Mutating a nanobody against the penicillinase repressor

The target is the penicillinase repressor from Bacillota: MPKQNNRFELTERELDILNILWSAEKPLLASDIPKIDSSISINTAQAVLRNLLKKKLIEVSDIVYSGTVLSRRYKPTISSHDFFLKQFVRQFQNLNKGISTPTIVATLLEHEKNEEAIIEELEKMLEERKKLLKEGN

The starting nanobody, numbered sequentially rather than by an antibody scheme: EVQLVESGGGLVQAGGSLRLSCAASGSISGAAYVGWYRQAPGKQRVVVASIGSDGNANYSNSVKGRFTISRDNAKNTVYLQMNSLKPEDTAVYYCWLWYSSTGEYWGQGTQVTVSS

Modelled complex:
């Protein structure tokens, strides 16, 4: 029986095409992809889309005419934000429990161009979280 | 129904820079992609840079690292900054807008000529 153990391991081209689909925010034909990025041939686009279907990271949205030929349109099954957050969290959870969440946040802040604005946003999020935890009691 | 007007083309020596601009007569904020194509003599028109509504940019291998696309939705303008120009960059450059439902819109093109 096939396993889905490589669902989140993407090749460079798989990520390229997923990014194209996410940026479009609408379903695309395979033939649309070379129109957006000429480094991707139609044959490559079709092969990568088939692999992304197997990984259930995309789905067929509908079938439309492209000229006289019926063709599939594809859309992501998961948002880019959710995908990258899940990848990050999974990799973090697979690491040693000695790395704390505050340490990770501090490290991320050290690399931000606009740290002060991000700190303000984090403060708002933490206040909202405190309220939810009190209500959960 | 959207009209596109390119500017900034011309003659430049190899190693030089040009900035192409494309002014749209209507809003570009609804375009899924905006981009620049080029067509060299005797060749097909191909995309060299595109940028999505979320700012994700794509570049052909021949221009990556030298060209930068940007979109200014408030000014309804698309830009292509072209640095380290080479004679093989000589082409007519076309502005392209793509509304994901149906319509592609094209400018009339601007000539870029890079001399050695």
């Amino acid at each position: 029986m096939p396993k889905q153990n490589n669902r989140f391991e993407l090749t460079e081209r798989e990520l390229d095409i997923l990014n194209i689909l996410w940026s479009a925010e609408k379903p695309l034909l395979a033939s649309d992809i070379p129109k957006i990025d000429s480094s991707i041939s139609i044959n490559t686009a079709q092969a990568v889309l088939r692999n992304l279907l197997k990984k259930k990271l995309i789905e067929v949205s509908d079938i439309v005419y492209s000229g006289t030929v019926l063709s599939r349109r594809y859309k992501p099954t998961i948002s880019s934000h959710d995908f990258f957050l899940k990848q990050f969290v999974r990799q973090f959870q697979n690491l040693n429990k000695g790395i704390s969440t505050p340490t990770i946040v501090a490290t991320l802040l050290e690399h931000e161009k606009n740290e002060e604005a991000i700190i303000e946003e984090l403060e708002k999020m933490l206040e909202e979280r405190k309220k939810l935890l009190k209500e959960g009691n | 129904e959207v009209q596109l007007v390119e500017s900034g083309g011309g003659l430049v020596q190899a190693g030089g820079s040009l900035r192409l601009s494309c002014a749209a007569s209507g809003s570009i904020s609804g375009a899924a992609y905006v981009g620049w194509y080029r067509q060299a003599p005797g060749k097909q028109r191909v995309v060299v840079a595109s940028i999505g509504s979320d700012g994700n940019a794509n570049y052909s291998n021949s221009v990556k690292g030298r060209f930068t696309i940007s979109r200014d939705n408030a000014k309804n303008t698309v830009y292509l900054q072209m640095n380290s120009l080479k004679p093989e960059d000589t082409a007519v450059y076309y502005c392209w807008l793509w509304y994901s439902s149906t319509g592609e819109y094209w400018g009339q093109g601007t000539q870029v000529t890079v001399s050695s």

All structures and effects on binding described here are computed by a model, not measured.

Round 1. Ser53→Gly + Asn56→Gly + Tyr59→Leu alters the nanobody's CDR2, where Ser53 grazes target Ser23, Asn56 brushes target Asn19, Ile20 and Ser23, and Tyr59 just reaches target Asp37. Predicted affinity is lower, so the starting design remains the parent. The variant has no reliable bound structure. Little direct contact is at stake, so the cost may come from the glycines loosening the loop.

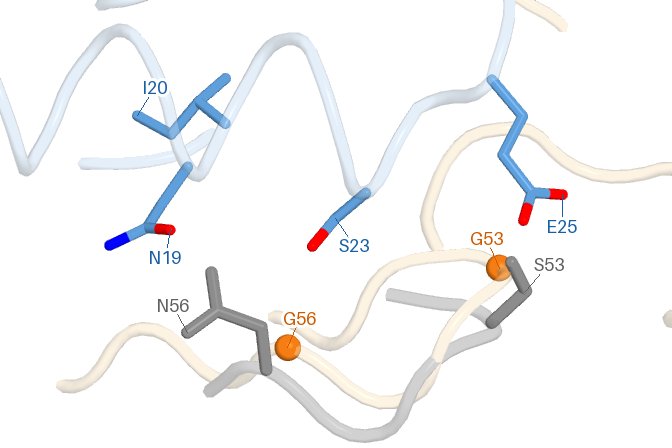
Ser53→Gly and Asn56→Gly near target Asn19, Ile20, Ser23 and Glu25, with old side chains in gray, new ones in orange and target residues in blue. Dashes in these pictures mark polar contacts in a single prediction; only those that persist from model to model count as bonds in the text.

Round 2. Tyr33→Arg + Ser53→Thr + Asn56→Pro changes the same lightly engaged serine and asparagine along with CDR1. Tyr33 hydrogen-bonds to the backbone of target Ile20 and lies against Ile20, Ser23, Ala24 and Ile36. The combination is predicted to be very damaging and is dropped. The model cannot place it with confidence. Arginine probably suits this largely nonpolar patch poorly, although proline could also distort CDR2.

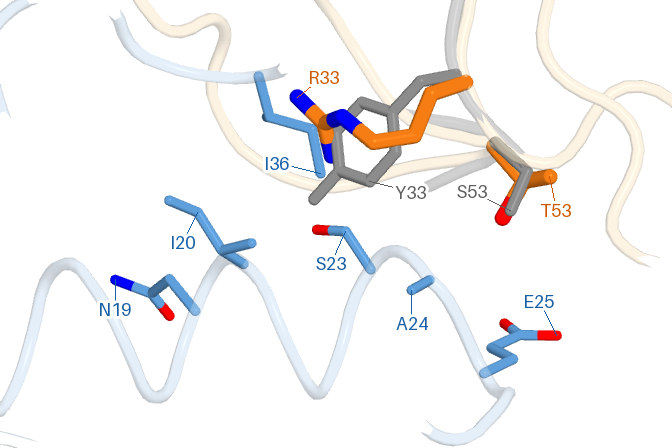
Tyr33→Arg and Ser53→Thr, overlaid on the parent's pose, with target Ile20, Ser23, Ala24 and Ile36.

Round 3. Gly52→Ile + Trp98→Gln + Ser100→Thr extends the changes to CDR3. Gly52 skims target Ser23, Trp98 rests on target Leu28, Asp32 and Ile36, and Ser100 meets target Lys26. This variant is expected to be a much weaker binder, and the parent stays. No dependable pose emerges. Crowding at position 52 and lost contact at 98 are both possible causes, but they cannot be separated.

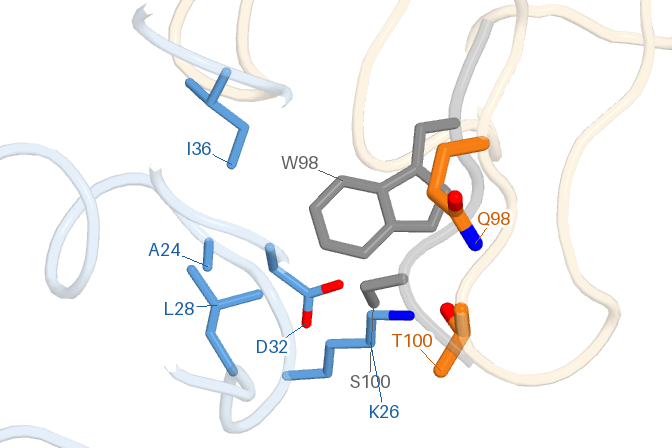
Trp98→Gln and Ser100→Thr beside target Lys26, Leu28, Asp32 and Ile36.

Round 4. Glu104→Ile replaces the CDR3 residue that forms a salt bridge with target Lys35. The mutation is predicted to diminish binding sharply, so glutamate is retained. Although the resulting pose is uncertain, this single change isolates the position. The likely reason is that isoleucine offers neither a negative charge nor a side-chain hydrogen bond to the lysine.

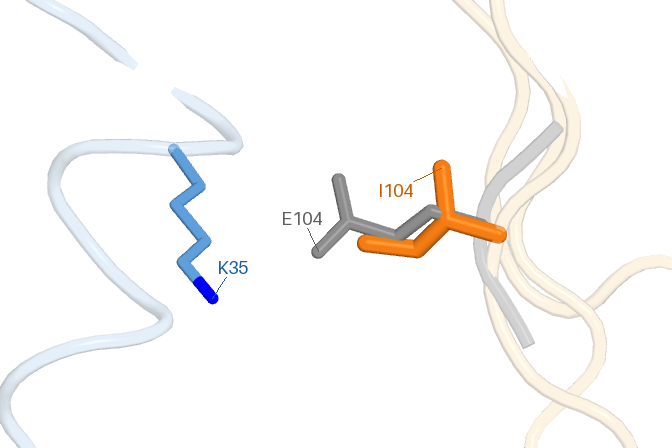
Glu104→Ile, overlaid on the parent's pose, with target Lys35.

Round 5. Trp98→Asn, on its own, removes the large ring that covers target Leu28, Asp32 and Ile36. It is predicted to boost binding, and the variant becomes the parent. Asn98 hydrogen-bonds to target Asp32 and the nanobody shifts. Its Ser53 and Asp54 now form backbone-to-backbone hydrogen bonds with target Ser23, and Ser53 also bonds to the backbone of target Ala24. In exchange, Val47 loses its contact with target Lys35 and its bond to Ser38, while Asn58 draws away from target Asp37. The smaller side chain may let CDR2 settle closer to the target. Glutamine is chemically similar, which hints that the accompanying mutations contributed to the loss in round 3.

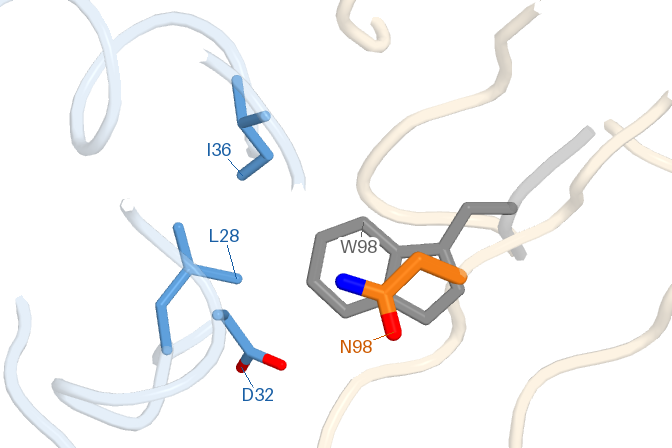
Trp98→Asn with target Leu28, Asp32 and Ile36.

Round 6. Tyr33→Ile + Ser53→Tyr + Trp96→Tyr touches every CDR. Tyr33 still occupies the patch around target Ile20, Ser53 bonds to target Ser23 and Ala24 and leans on Glu25, and Trp96 lies against target Lys35 and Ile36. The set is computed to be highly unfavorable and is discarded. There is no trustworthy pose to inspect. Isoleucine cannot supply the tyrosine's hydrogen bond, however, and a ring at 53 might disrupt the close approach of CDR2.

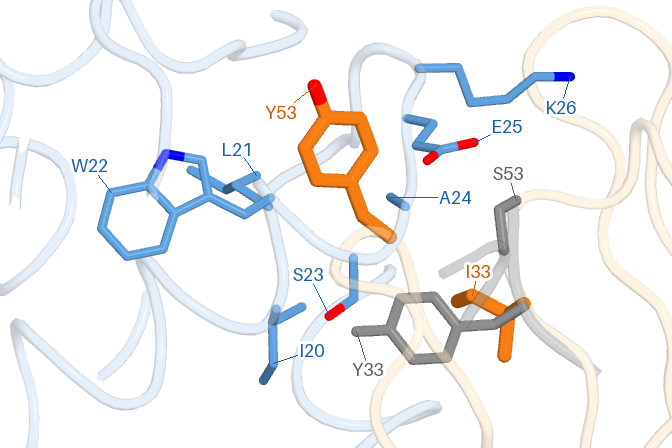
Tyr33→Ile and Ser53→Tyr, overlaid on the parent's pose, along target Ile20 to Lys26.

Round 7. Asp54→Leu + Ala57→Thr + Asn58→Ile stays within CDR2. Asp54 bonds to target Ser23 through both backbone and side chain, Ala57 has no consistent partner, and Asn58 only grazes target Ile36. Predicted affinity is higher, and all three mutations are carried forward. Leu54 keeps the backbone pairing with Ser23 and also contacts target Glu25, while Ile58 settles against target Ile20 and Asp37. Thr57 makes no lasting contact. Nearby, Ser53 trades its bond to target Ala24 for one to Glu25, and Asn56 now bonds to target Ser23 through its backbone. Removing a negative charge near Glu25 and adding nonpolar contact at Ile20 could both help.

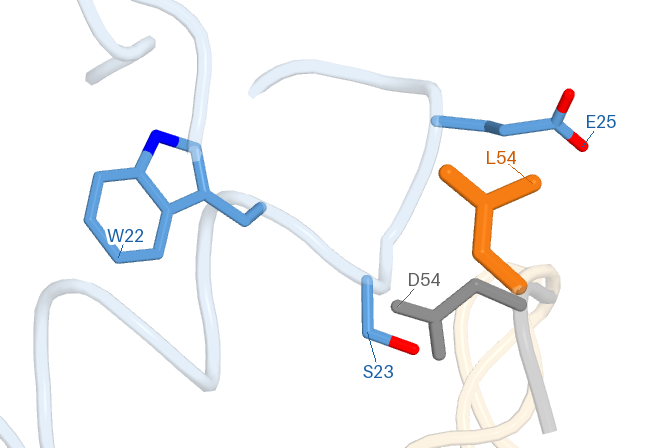
Asp54→Leu with target Trp22, Ser23 and Glu25.

Round 8. In Tyr33→Trp + Gly52→Ser + Asn56→Leu, the outgoing tyrosine contacts target Ile20, Ala24 and Ile36. Gly52 sits at the edge of target Ser23, and Asn56 both touches that serine and bonds to it. The variant is expected to be a far weaker binder and is not kept. Trp33 preserves the bond to Ile20 and reaches target Leu28, Ser52 bonds to the Ser23 backbone, and Leu56 contacts target Asn19 and Ser23. Ser100 even gains bonds to target Pro27 and Arg73. Yet Ser53 loses its backbone pairing with Ser23 and its packing against Glu25, and Ala32 leaves target Lys26. Added bulk may unseat the loops in a way that the new contacts cannot offset.

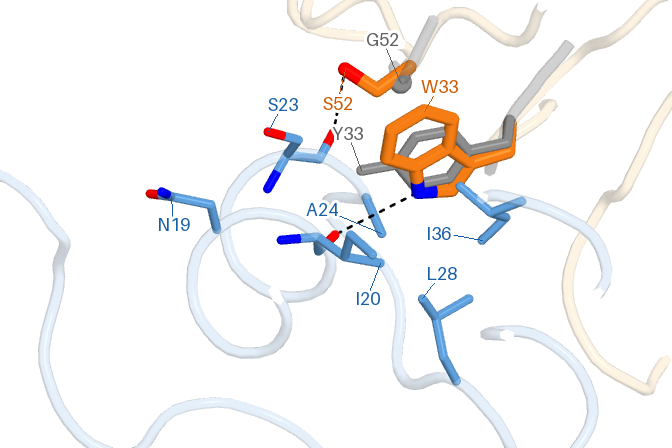
Tyr33→Trp and Gly52→Ser with target Ile20, Ser23, Ala24, Leu28 and Ile36.

Round 9. Ser50→Ala + Tyr99→Ser + Ser100→Gly shortens three side chains. Ser50 touches target Ile36 and bonds to its backbone, Tyr99 brushes target Lys26, and Ser100 bonds to target Asp32. Together the mutations are predicted to be severely damaging, leaving the parent unchanged. The model finds no convincing placement. Losing the serine hydroxyls is a plausible cause, perhaps compounded by a more flexible CDR3.

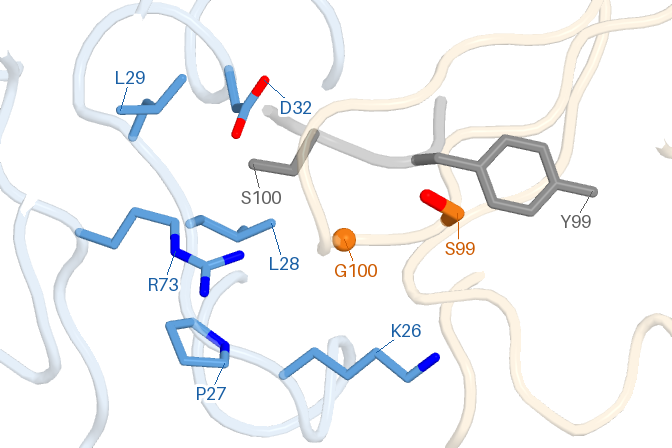
Ser100→Gly and Tyr99→Ser near target Lys26, Pro27, Leu28, Leu29 and Asp32.

Round 10. Thr102→Ser removes a methyl group from a CDR3 residue with no persistent target contact. It is predicted to be tolerated, with essentially no change, and the parent keeps threonine. Serine finds no steady partner either, which probably explains why the exchange matters so little.

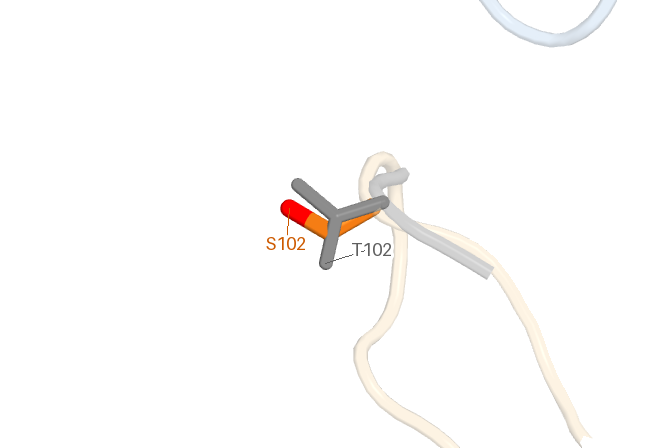
Thr102→Ser, with no target residue close enough to be drawn.

Round 11. Asn56→His + Asn98→Phe + Tyr99→Trp brings in new aromatic side chains. In the parent, Asn56 rests on target Ser23, Asn98 bonds to target Asp32, and Tyr99 only skims target Lys26. The combination is predicted to be advantageous and becomes the parent. His56 retains a backbone bond to Ser23 and adds contact with target Asn19. Phe98 lies against target Leu28 and Asp32, and the backbone of Trp99 bonds to Lys26. Ser100 gives up its bond to Asp32, while Ser101 gains one and moves from target Val64 to Leu29. Phenylalanine may restore nonpolar contact at 98 without the full bulk of tryptophan, but no mutation here can be credited alone.

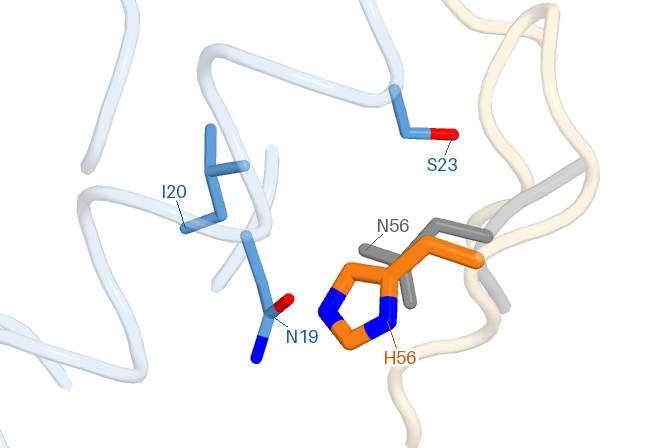
Asn56→His with target Asn19, Ile20 and Ser23.

Round 12. Gly30→Asp + Trp96→Tyr + Ser101→Asn changes CDR1 and CDR3. The backbone of Gly30 bonds to target Lys26, Trp96 covers target Lys35 and Ile36, and Ser101 engages target Leu29 and Asp32. Predicted affinity is much lower, so the parent stands. Asp30 keeps the backbone bond, but Tyr96 scarcely reaches its partners and Asn101 has no stable contact. Phe98 slides from target Leu28 to Ile36, and Trp99 loses its bond to Lys26. The pattern suggests a general loosening of CDR3.

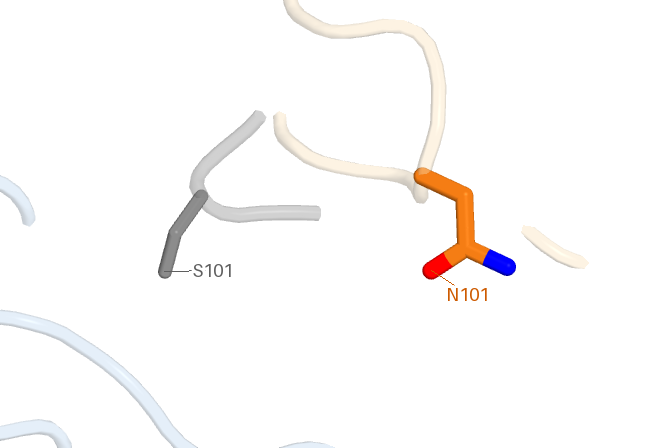
Ser101→Asn, with the parent overlaid on the variant's pose and no target residue close enough to be drawn.

Round 13. Ala32→Val enlarges a CDR1 side chain that sits against target Ala24 and Lys26. The mutation is computed to be unfavorable, and alanine stays. Valine touches the same residues, but the backbone bonds from Gly30 and Trp99 to target Lys26 disappear, as does the contact between Phe98 and target Leu28. The branched side chain seems to act as a wedge, holding its neighbors away from the target.

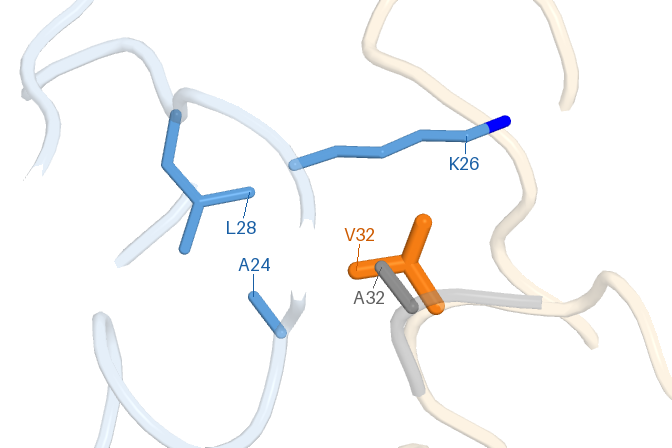
Ala32→Val with target Ala24, Lys26 and Leu28.

Round 14. Gly30→Gln + Tyr33→Met + Trp96→Asp replaces the glycine bonded to target Lys26, the tyrosine bonded to target Ile20, and the tryptophan over target Lys35 and Ile36. The set is predicted to diminish binding greatly and is not adopted. Its bound structure is too uncertain to read. Removing both rings probably strips away much of the nonpolar contact around Ile36, along with the tyrosine's hydrogen bond.

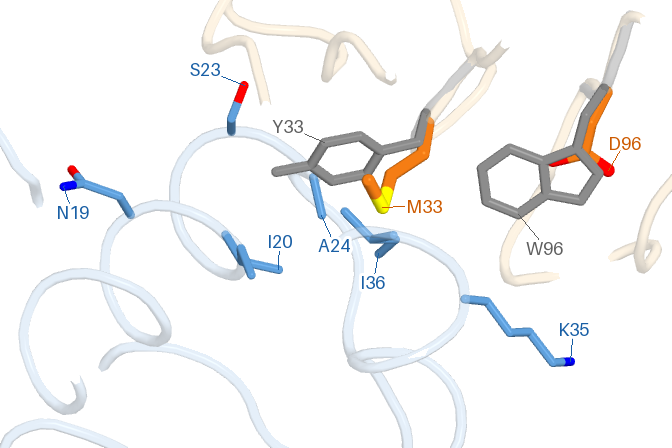
Tyr33→Met and Trp96→Asp, overlaid on the parent's pose, with target Ile20, Ser23, Ala24, Lys35 and Ile36.

Round 15. Gly30→Leu + Leu54→Gln + Ile58→Leu again changes the glycine bonded to target Lys26. Leu54 contacts target Ser23 and Glu25, and Ile58 contacts target Ile20 and Asp37. The variant is expected to be a weaker binder, and the parent is retained. The backbone bonds at 30 and 54 survive, Gln54 adds a bond to Glu25, and Leu58 additionally reaches target Ile36. These contacts do not explain the decline.

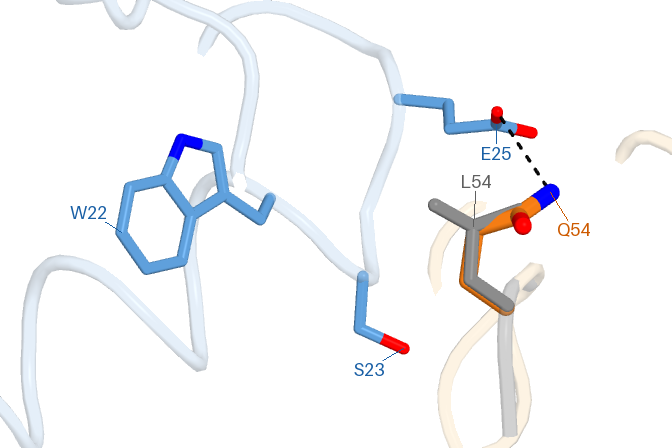
Leu54→Gln with target Trp22, Ser23 and Glu25.

The best design overall comes from round 11 and differs from the start by Asp54→Leu + Asn56→His + Ala57→Thr + Asn58→Ile + Trp98→Phe + Tyr99→Trp. Its predicted affinity is far higher than that of the starting nanobody, and its interface is modelled with confidence.

Its sequence is: EVQLVESGGGLVQAGGSLRLSCAASGSISGAAYVGWYRQAPGKQRVVVASIGSLGHTIYSNSVKGRFTISRDNAKNTVYLQMNSLKPEDTAVYYCWLFWSSTGEYWGQGTQVTVSS

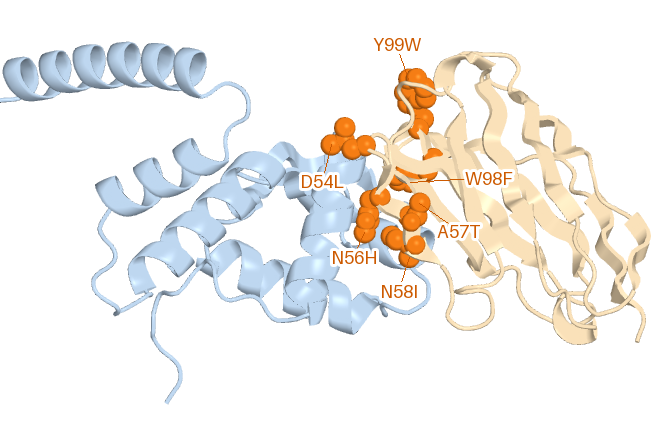
The final complex, with the target in pale blue, the nanobody in pale orange and side chains that differ from the start as orange spheres.

Against this target, the predictions favor a binder that covers the helical segments around Ile20 and Ile36 while hydrogen-bonding to the stretch from Ser23 to Lys26. On the nanobody, they favor the aromatic Tyr33 and Trp96 over the nonpolar patch, although neither was changed alone, and an acidic side chain at 104 opposite target Lys35. Position 32 does better with alanine than with valine. At 98, asparagine is preferred to tryptophan, and phenylalanine serves well together with His56 and Trp99.

The favored CDR2 pairs its backbone at 53 and 54 with target Ser23, keeps Gly52, and carries nonpolar side chains at 54 and 58. Small hydroxyl-bearing residues complete the interface, with Ser50 bonding to the backbone of target Ile36, Ser53 to target Glu25 and Ser101 to target Asp32. The predictions argue against breaking the salt bridge, giving up the rings at 33 and 96, or adding bulk that disturbs the backbone bonds to target Ser23 and Lys26, even when the larger side chain makes new contacts of its own.